Student: The target is a pyridoxamine 5'-phosphate oxidase N-terminal domain-containing protein from Comamonadaceae.

Target sequence: MRHPVTDKHTIQQLLRATGFAILATEGAGQPHASLIAVTPFQGWRQLVFATYRDTKKYRNLLQNHRVSVLVDGCKASRGGEQEGFVVTAVGKAQDIAADQHDAAMQAHLRRHPDLTSFVQSPDCVLVAVAVEAYQVVRSIDDVTWWTVDALNTP

Starting minibinder: HLTPAERAEAVARFESNLAGLEAEKEEDLAEIRRDAGADAERFERRAEEDYQRQRQRLVEFLERQLNEGQ

A model of the two together, with the target as the first chain:
């Protein structure tokens, strides 16, 4: 498997530039996809988002912590240039740890200041996805897997 | 419509968030310089562009806060 250093920086910069992602959850055999505002946290080891507790995505992740988060870098492409690819994080979602909550909230609101009222609602919870791996798709025939450690080491 | 205290809080939050973005950019630049080799200038430019875009979002949010209720 090839992981050139330039691919690492390209993936990192895509993840930093993308504010929204698609979250996939599952409940009772039924997949569910929804749009989330997402923030990288703890290097690339976690992805943080906020949701109301009374949502299908949150009910699903309480019963099946396995989720995926798709970041569509192809929407960052401009005419005449191929700039993006698709990154999917796979991992386990749960409420952000209490000792990380304030730091995660600060990082999330810094990245998504328009969400301040939403995240401050008492019905809202911060969720962390502990990422196990990143799948990178450049084309139908170019699919690679990156460990979290590969994105966090020189 | 904001009180003077509320305006001061909005500005302080903006300044704290901007300092956080600057720290993140400097950390990214340091890593790029360490290991991107011949590609460093390209990735440094992209890191600066990402910072400026996020900074602009913070500025626009502050402007909306200060102008709401005018």
């Amino acid at each position: 498997m090839r992981h050139p250093v330039t691919d690492k920086h390209t993936i990192q910069q895509l993840l930093r530039a993308t504010g929204f992602a698609i979250l996939a959850t599952e409940g009772a055999g039924q997949p569910h996809a929804s749009l989330i505002a997402v923030t990288p946290f703890q290097g690339w080891r976690q992805l943080v988002f906020a949701t109301y507790r009374d949502t299908k995505k949150y009910r699903n992740l309480l019963q099946n912590h396995r989720v995926s988060v798709l970041v569509d870098g192809c929407k960052a492409s401009r005419g005449g240039e191929q700039e993006g690819f698709v990154v999917t994080a796979v991992g386990k979602a749960q409420d952000i740890a209490a000792d990380q909550h304030d730091a995660a909230m600060q990082a999330h609101l810094r990245r998504h200041p328009d969400l301040t009222s939403f995240v401050q609602s008492p019905d809202c919870v911060l969720v962390a996805v502990a990422v196990e791996a990143y799948q990178v798709v450049r084309s139908i025939d170019d699919v690679t897997w990156w460990t979290v450690d590969a994105l966090n080491t020189p | 419509h904001l009180t003077p205290a509320e305006r001061a809080e909005a500005v302080a939050r903006f300044e704290s968030n901007l300092a956080g973005l600057e720290a993140e950019k400097e950390e990214d630049l340091a890593e790029i310089r360490r290991d991107a080799g011949a590609d460093a200038e390209r990735f440094e430019r992209r890191a600066e562009e990402d910072y400026q875009r996020q900074r602009q979002r913070l500025v626009e949010f502050l402007e909306r806060q200060l102008n709401e209720g005018q």

Tutor: All structures and changes in binding here are predictions, not measurements.

Student: The first variant changes the binder's Glu31 to Trp, Ala36 to Tyr and Leu58 to Glu. On the target, Glu31 pairs with Lys8 and rests against His9, Ala36 grazes Val5 and His9, and Leu58 lies against Pro113. Is this a better binder?

Tutor: It is predicted to be far poorer, with no reliable docked structure. Losing a salt bridge and putting charge against a nonpolar proline could both hurt. The starting design remains the parent sequence.

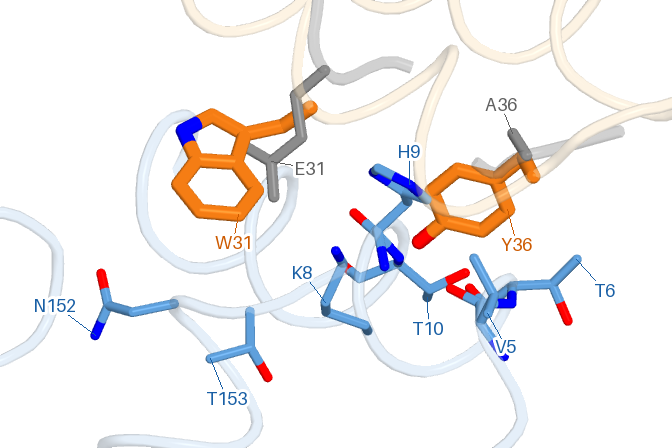
Glu31 to Trp and Ala36 to Tyr, overlaid on the parent pose near Val5, Lys8 and His9, with old side chains gray, new ones orange and target residues blue. In every panel, a dashed line is a polar contact in that particular model; the text goes by what most predictions agree on, which may be fewer bonds.

Student: Could Ile32 to Gln, Asp35 to Ala and Asp50 to Phe tighten the hold? Asp35 touches target Val5, forms a salt bridge with Lys8 and hydrogen-bonds to His9. Ile32 skims His9 and Gln13, and Asp50 skims Gln13 and Ala17.

Tutor: The modelled hold is much looser, and the placement uncertain. Alanine can make neither of Asp35's polar interactions, a plausible cause, though the other mutations may contribute.

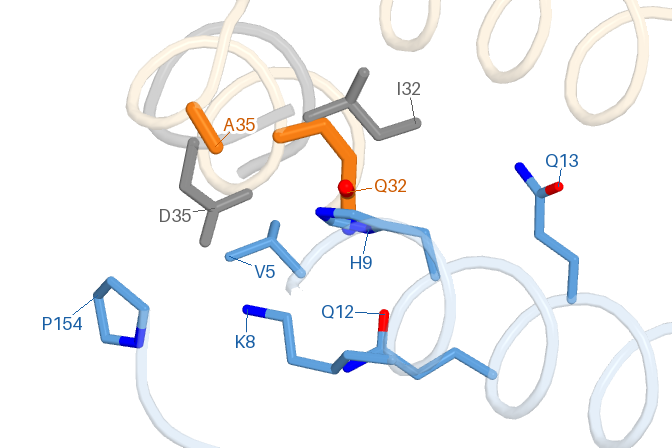
Asp35 to Ala and Ile32 to Gln, overlaid on the parent pose near target Lys8, His9 and Gln13.

Student: How does a variant with Glu31 to Asp, Glu48 to Arg, Leu62 to Ala and Glu68 to Ala stack up? Only Glu31 has steady target contacts, with Lys8 and His9.

Tutor: Far ahead in predicted binding, so it becomes the parent sequence. Asp31 keeps the Lys8 salt bridge but leaves His9, while the other new residues stay off the target. Binder Ala36 now settles against His9, Tyr51 lies against target Arg16, and Gln54 hydrogen-bonds to that arginine's backbone. Binder Asp28 stops packing against Arg16 but keeps its salt bridge, and Phe43 loses a backbone hydrogen bond with target Gln13. The helices may be seating better, but no single mutation can take the credit.

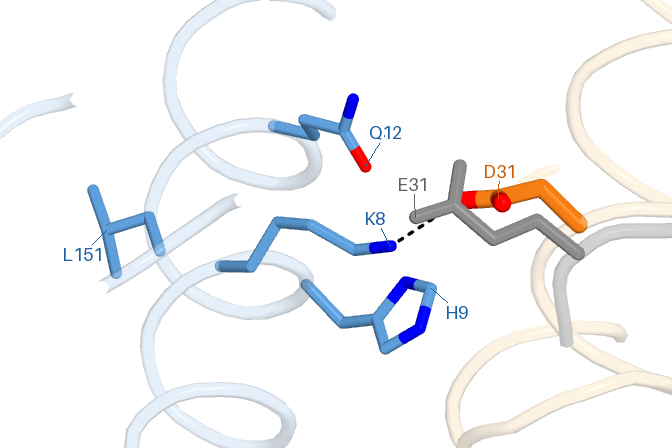
Glu31 to Asp, with target Lys8, His9 and Gln12.

Student: Are Asp28 to Leu, Ala36 to Pro, Arg53 to Lys and Arg57 to Phe likely to reinforce the interaction? Asp28 pairs with target Arg16, Ala36 meets His9, Arg53 lies against the like-charged Arg78, and Arg57 brushes Arg111 and Pro113.

Tutor: They likely undermine it severely, and no dependable complex emerges. Leucine cannot form the salt bridge, and proline may distort the first helix. The parent sequence stays.

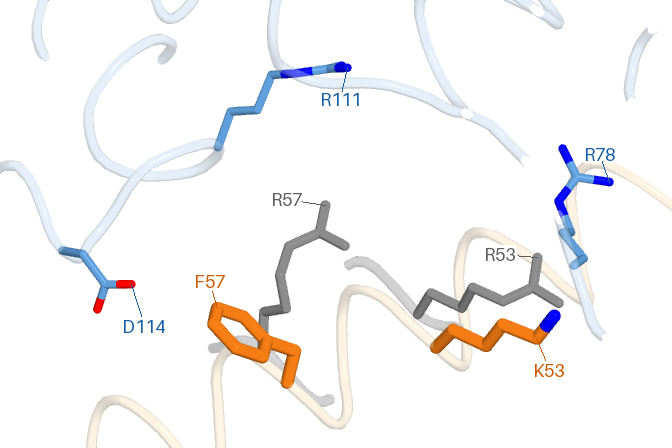
Arg57 to Phe and Arg53 to Lys, overlaid on the parent pose near target Arg78 and Arg111.

Student: Do Ile32 to Phe, Ala36 to Lys and Arg57 to Lys make a better binder? Ile32 and Ala36 both sit against target His9, while Arg57 has only glancing contact with Arg111 and Pro113.

Tutor: A much poorer one, by prediction, with its position unresolved. Larger side chains may crowd His9, and Lys36 would bring positive charge toward the target's Lys8.

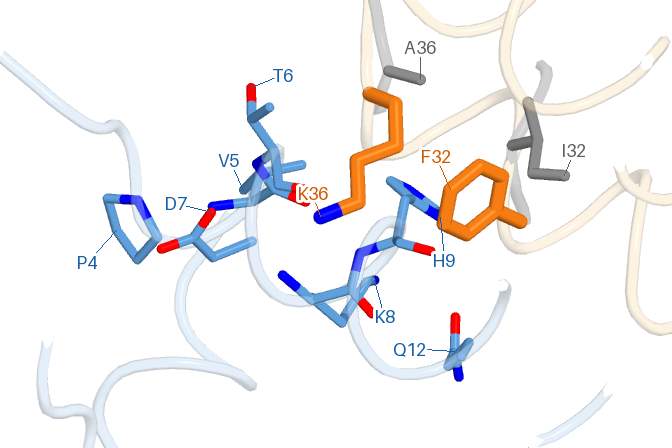
Ile32 to Phe and Ala36 to Lys, overlaid on the parent pose near target Lys8 and His9.

Student: Could Asn17 to Phe, Arg46 to Gly and Phe61 to His give a tighter hold? Asn17 touches target Arg110, Arg46 touches Gln13 and pairs with Glu83, and Phe61 covers Pro113 and Asp114.

Tutor: A far looser hold is expected, without a clear binding mode. Glycine gives up the salt bridge and tends to destabilize helices, while histidine may offer Pro113 a less hydrophobic ring.

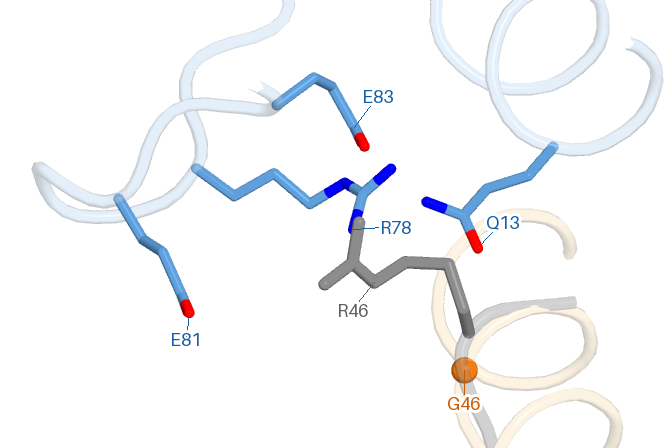
Arg46 to Gly, overlaid on the parent pose near target Gln13, Arg78 and Glu83.

Student: Where do Glu24 to Pro, Asp35 to Ser and Asp50 to His leave the binder? Glu24 pairs with target Arg110, Asp35 engages Val5, Lys8 and His9, and Asp50 now rests on Arg16 and Ala17.

Tutor: Far behind the parent sequence in computed binding, with no trustworthy placement. Each mutation removes an acid beside a basic target residue, and proline probably disrupts the helix too.

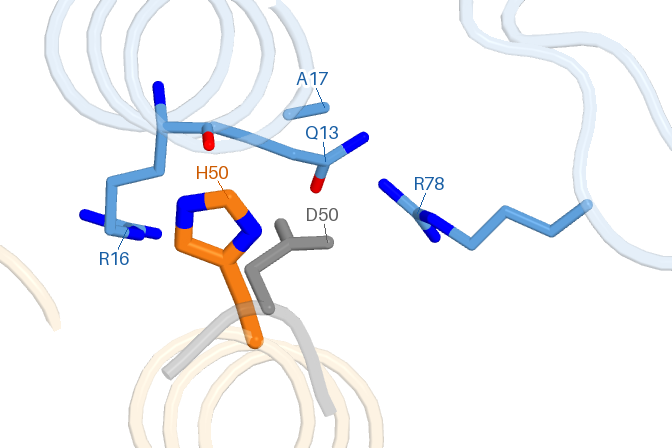
Asp50 to His, overlaid on the parent pose near target Arg16 and Ala17.

Student: Would Asp35 to Glu, Asp50 to Glu and Leu58 to Phe reinforce the interaction? The aspartates sit by target Lys8 and Arg16 respectively, and Leu58 lies against Arg110 and Pro113.

Tutor: It is likely to be badly undermined, and the docking is unreliable. Every charge is preserved but every side chain grows, which suggests that fit matters as well as charge.

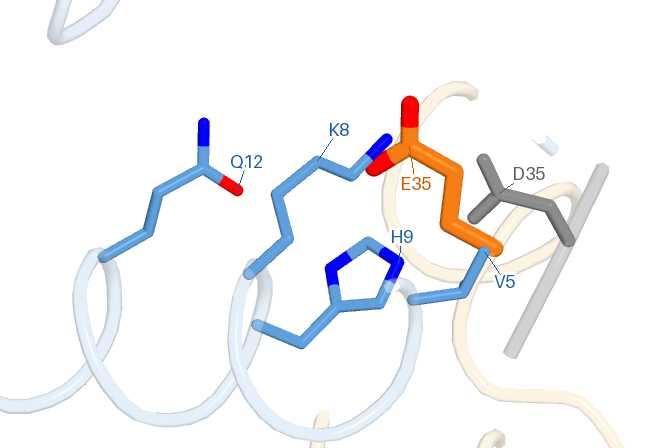
Asp35 to Glu, overlaid on the parent pose near target Val5, Lys8 and His9.

Student: Is the binder better with Ile32 to Val, Glu49 to Met, Asp50 to Glu and Phe61 to Asp? Ile32 contacts target His9, Glu49 pairs with Arg78, Asp50 contacts Arg16 and Ala17, and Phe61 contacts Pro113 and Asp114.

Tutor: It is predicted to be much poorer and finds no settled position. Asp61 would replace a ring with a negative charge beside target Asp114, possibly repelling it, and methionine cannot maintain the Arg78 salt bridge.

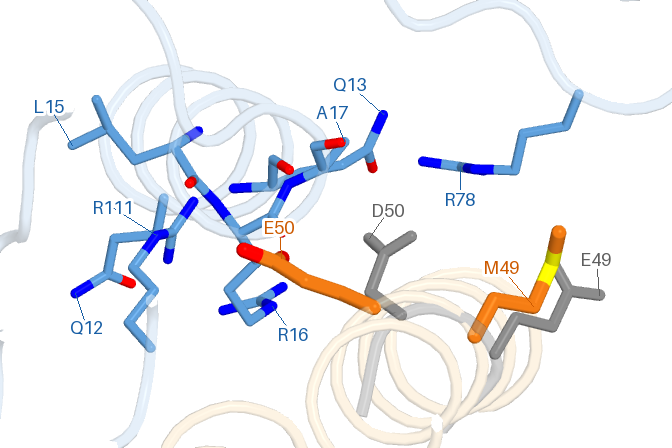
Asp50 to Glu and Glu49 to Met, overlaid on the parent pose near target Arg16, Ala17 and Arg78.

Student: Might Asp31 to Glu, Ala36 to Met, Phe43 to Asn and Ala47 to Ser tighten the hold? Asp31 pairs with target Lys8, Ala36 meets His9, Phe43 spans Thr6, His9, Thr10 and Gln13, and Ala47 grazes Arg16.

Tutor: The computed hold is far looser, with no convincing complex. The starting design accommodates Glu31, so I suspect the loss of Phe43's broad ring or crowding by Met36.

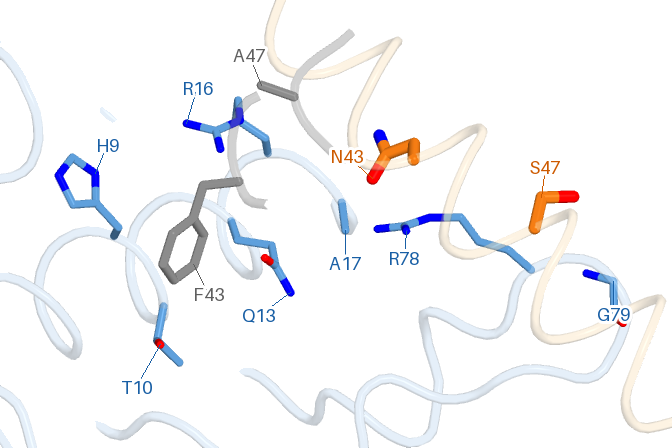
Phe43 to Asn and Ala47 to Ser, overlaid on the parent pose near target His9, Thr10, Gln13 and Arg16.

Student: How does a variant with Ala8 to Gln, Glu27 to Lys and Phe61 to Tyr compare? The binder's Ala8 and Glu27 have no lasting target contact, and Phe61 rests on Pro113 and Asp114.

Tutor: It comes out ahead in predicted binding and becomes the parent sequence. Tyr61 keeps the ring's packing and adds a hydrogen bond to the backbone of target Pro113. That is the likeliest explanation, since Gln8 and Lys27 remain off the interface, but the mutation is not tested alone. Binder Asp31 also loses its salt bridge to target Lys8, so that pairing looks dispensable.

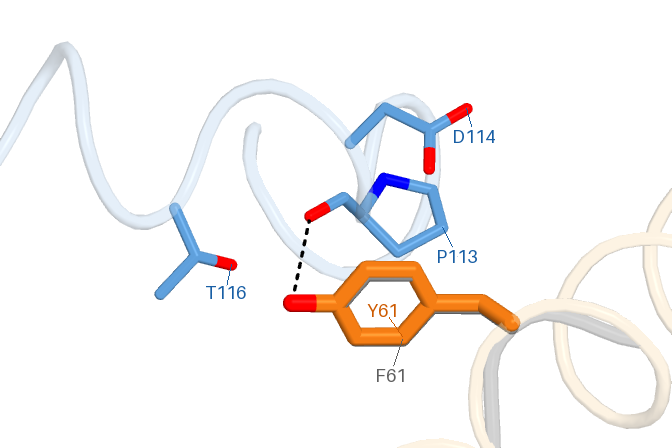
Phe61 to Tyr, with target Pro113, Asp114 and Thr116.

Student: Are Leu21 to Ile, Tyr51 to His and Arg53 to Trp likely to reinforce the interaction? Leu21 skims target Arg110, Tyr51 lies against Arg16, and Arg53 sits near the like-charged Arg78.

Tutor: They likely undermine it greatly, leaving the pose in doubt, so the parent sequence stands. Any relief of repulsion may be outweighed by tryptophan's bulk or by histidine's smaller surface against Arg16.

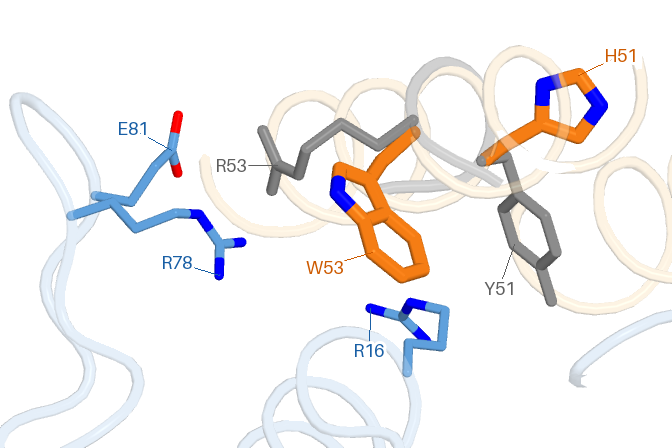
Arg53 to Trp and Tyr51 to His, overlaid on the parent pose near target Arg16 and Arg78.

Student: Do Leu21 to Phe, Asp28 to Glu, Asp35 to Asn and Tyr61 to Phe make a better binder? Leu21 brushes target Arg110, Asp28 pairs with Arg16, Asp35 engages Val5, Lys8 and His9, and Tyr61 hydrogen-bonds to Pro113.

Tutor: The prediction is a far poorer binder, with no secure placement. Asparagine keeps aspartate's shape but lacks the charge to pair with Lys8, which may matter. Phe61 gives up the hydrogen bond, although earlier parent sequences dock without it.

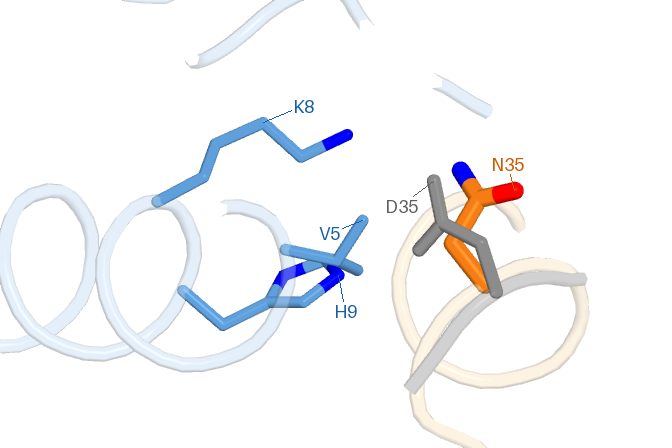
Asp35 to Asn, overlaid on the parent pose near target Val5, Lys8 and His9.

Student: Could Ile32 to Val, Asp35 to Ser and Tyr61 to Phe give a tighter hold? Ile32 and Asp35 share target His9, Asp35 also reaches Val5 and Lys8, and Tyr61 meets Pro113 and Asp114.

Tutor: The hold is expected to be much looser, and the arrangement is uncertain. Each mutation trims a contacting side chain, and serine's missing charge again points toward position 35.

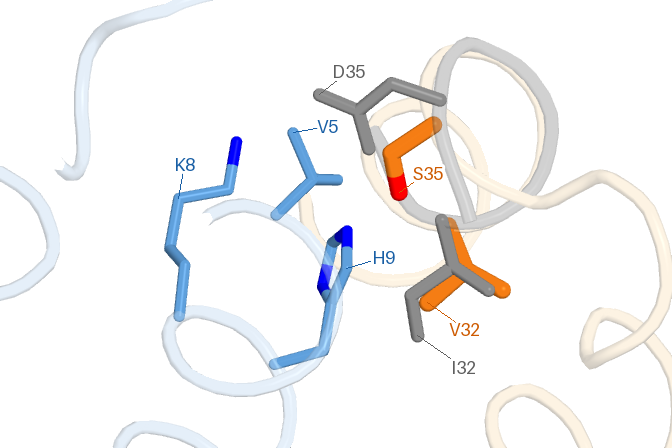
Asp35 to Ser and Ile32 to Val, overlaid on the parent pose near target Val5, Lys8 and His9.

Student: How does a variant with Ala47 to Tyr, Glu49 to Asn and Gln54 to Tyr stack up? Ala47 grazes target Arg16, Gln54 hydrogen-bonds to its backbone, and Glu49 now has no steady partner.

Tutor: Far behind in modelled binding, without a credible docked structure. The tyrosines may be too large for the space around Arg16, and Gln54's hydrogen bond would probably be lost.

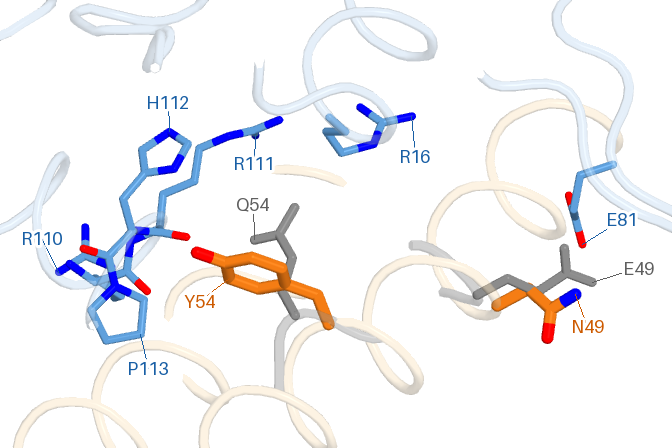
Gln54 to Tyr and Glu49 to Asn, overlaid on the parent pose near target Arg16, Arg110 and Arg111.

Student: Would Leu21 to Glu, Asp28 to Pro, Phe43 to Met and Ala47 to Leu reinforce the interaction? Leu21 skims target Arg110, Asp28 pairs with Arg16, Ala47 brushes it, and Phe43 covers Thr6, His9, Thr10 and Gln13.

Tutor: They likely weaken it sharply, and no pose is dependable. Proline removes a salt bridge and may kink the helix, while flexible methionine may be a poor substitute for a flat ring.

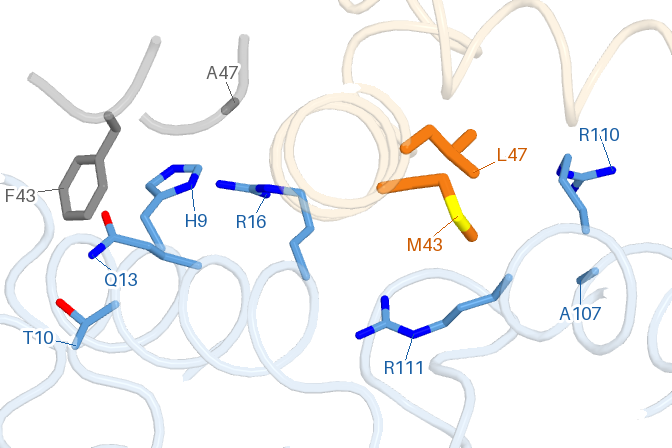
Phe43 to Met and Ala47 to Leu, overlaid on the parent pose near target His9, Thr10, Gln13 and Arg16.

Student: Is the binder better with Asn17 to Asp, Asp31 to His, Asp35 to Ile and Asp50 to Gln? Asn17 touches target Arg110, Asp31 grazes His9, Asp35 engages Val5, Lys8 and His9, and Asp50 meets Arg16 and Ala17.

Tutor: It is predicted to be far poorer, with no clear placement. Asp17 might suit Arg110, but the other mutations strip negative charge from around Lys8 and Arg16, which probably costs more.

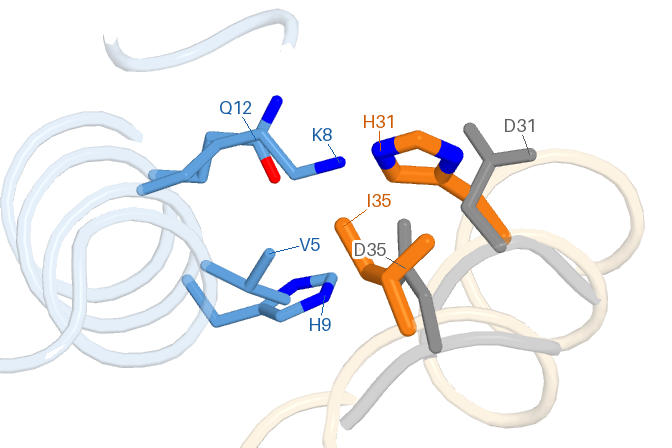
Asp35 to Ile and Asp31 to His, overlaid on the parent pose near target Val5, Lys8 and His9.

Student: Which design is best overall, and what does this target want?

Tutor: The best is the current parent sequence, predicted to bind far better than the start, with a confidently modelled interface. It carries Ala8 to Gln, Glu27 to Lys, Glu31 to Asp, Glu48 to Arg, Phe61 to Tyr, Leu62 to Ala and Glu68 to Ala.

Final sequence: HLTPAERQEAVARFESNLAGLEAEKEKDLADIRRDAGADAERFERRAREDYQRQRQRLVEYAERQLNAGQ

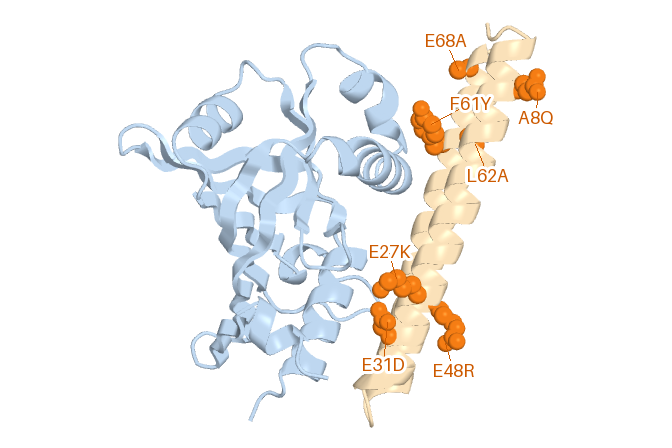
The final complex, with the target pale blue, the binder pale orange and side chains that differ from the start as orange spheres.

Tutor: The predictions favor acids on the binder's first helix facing basic target residues: Glu24 for Arg110, Asp28 for Arg16, and Asp35 for Lys8, with a hydrogen bond to His9. Ile32 and a small Ala36 pack against that histidine.

On the second helix, they favor Phe43's ring across target Thr6, His9, Thr10 and Gln13, and Asp50, Tyr51 and Gln54 around Arg16. Leu58 and Tyr61 cover target Pro113, with the tyrosine also bonding to its backbone. Binder Arg46 and Arg64 pair with target Glu83 and Asp114.

Because the mutations come in groups, each preference is an inference. Still, every variant that replaces Asp35 or Asp50 fares far worse, even with glutamate. The predictions also argue against bulk at binder positions 36 and 47, acids facing Pro113, losing the ring at 43, and proline or glycine within the helices.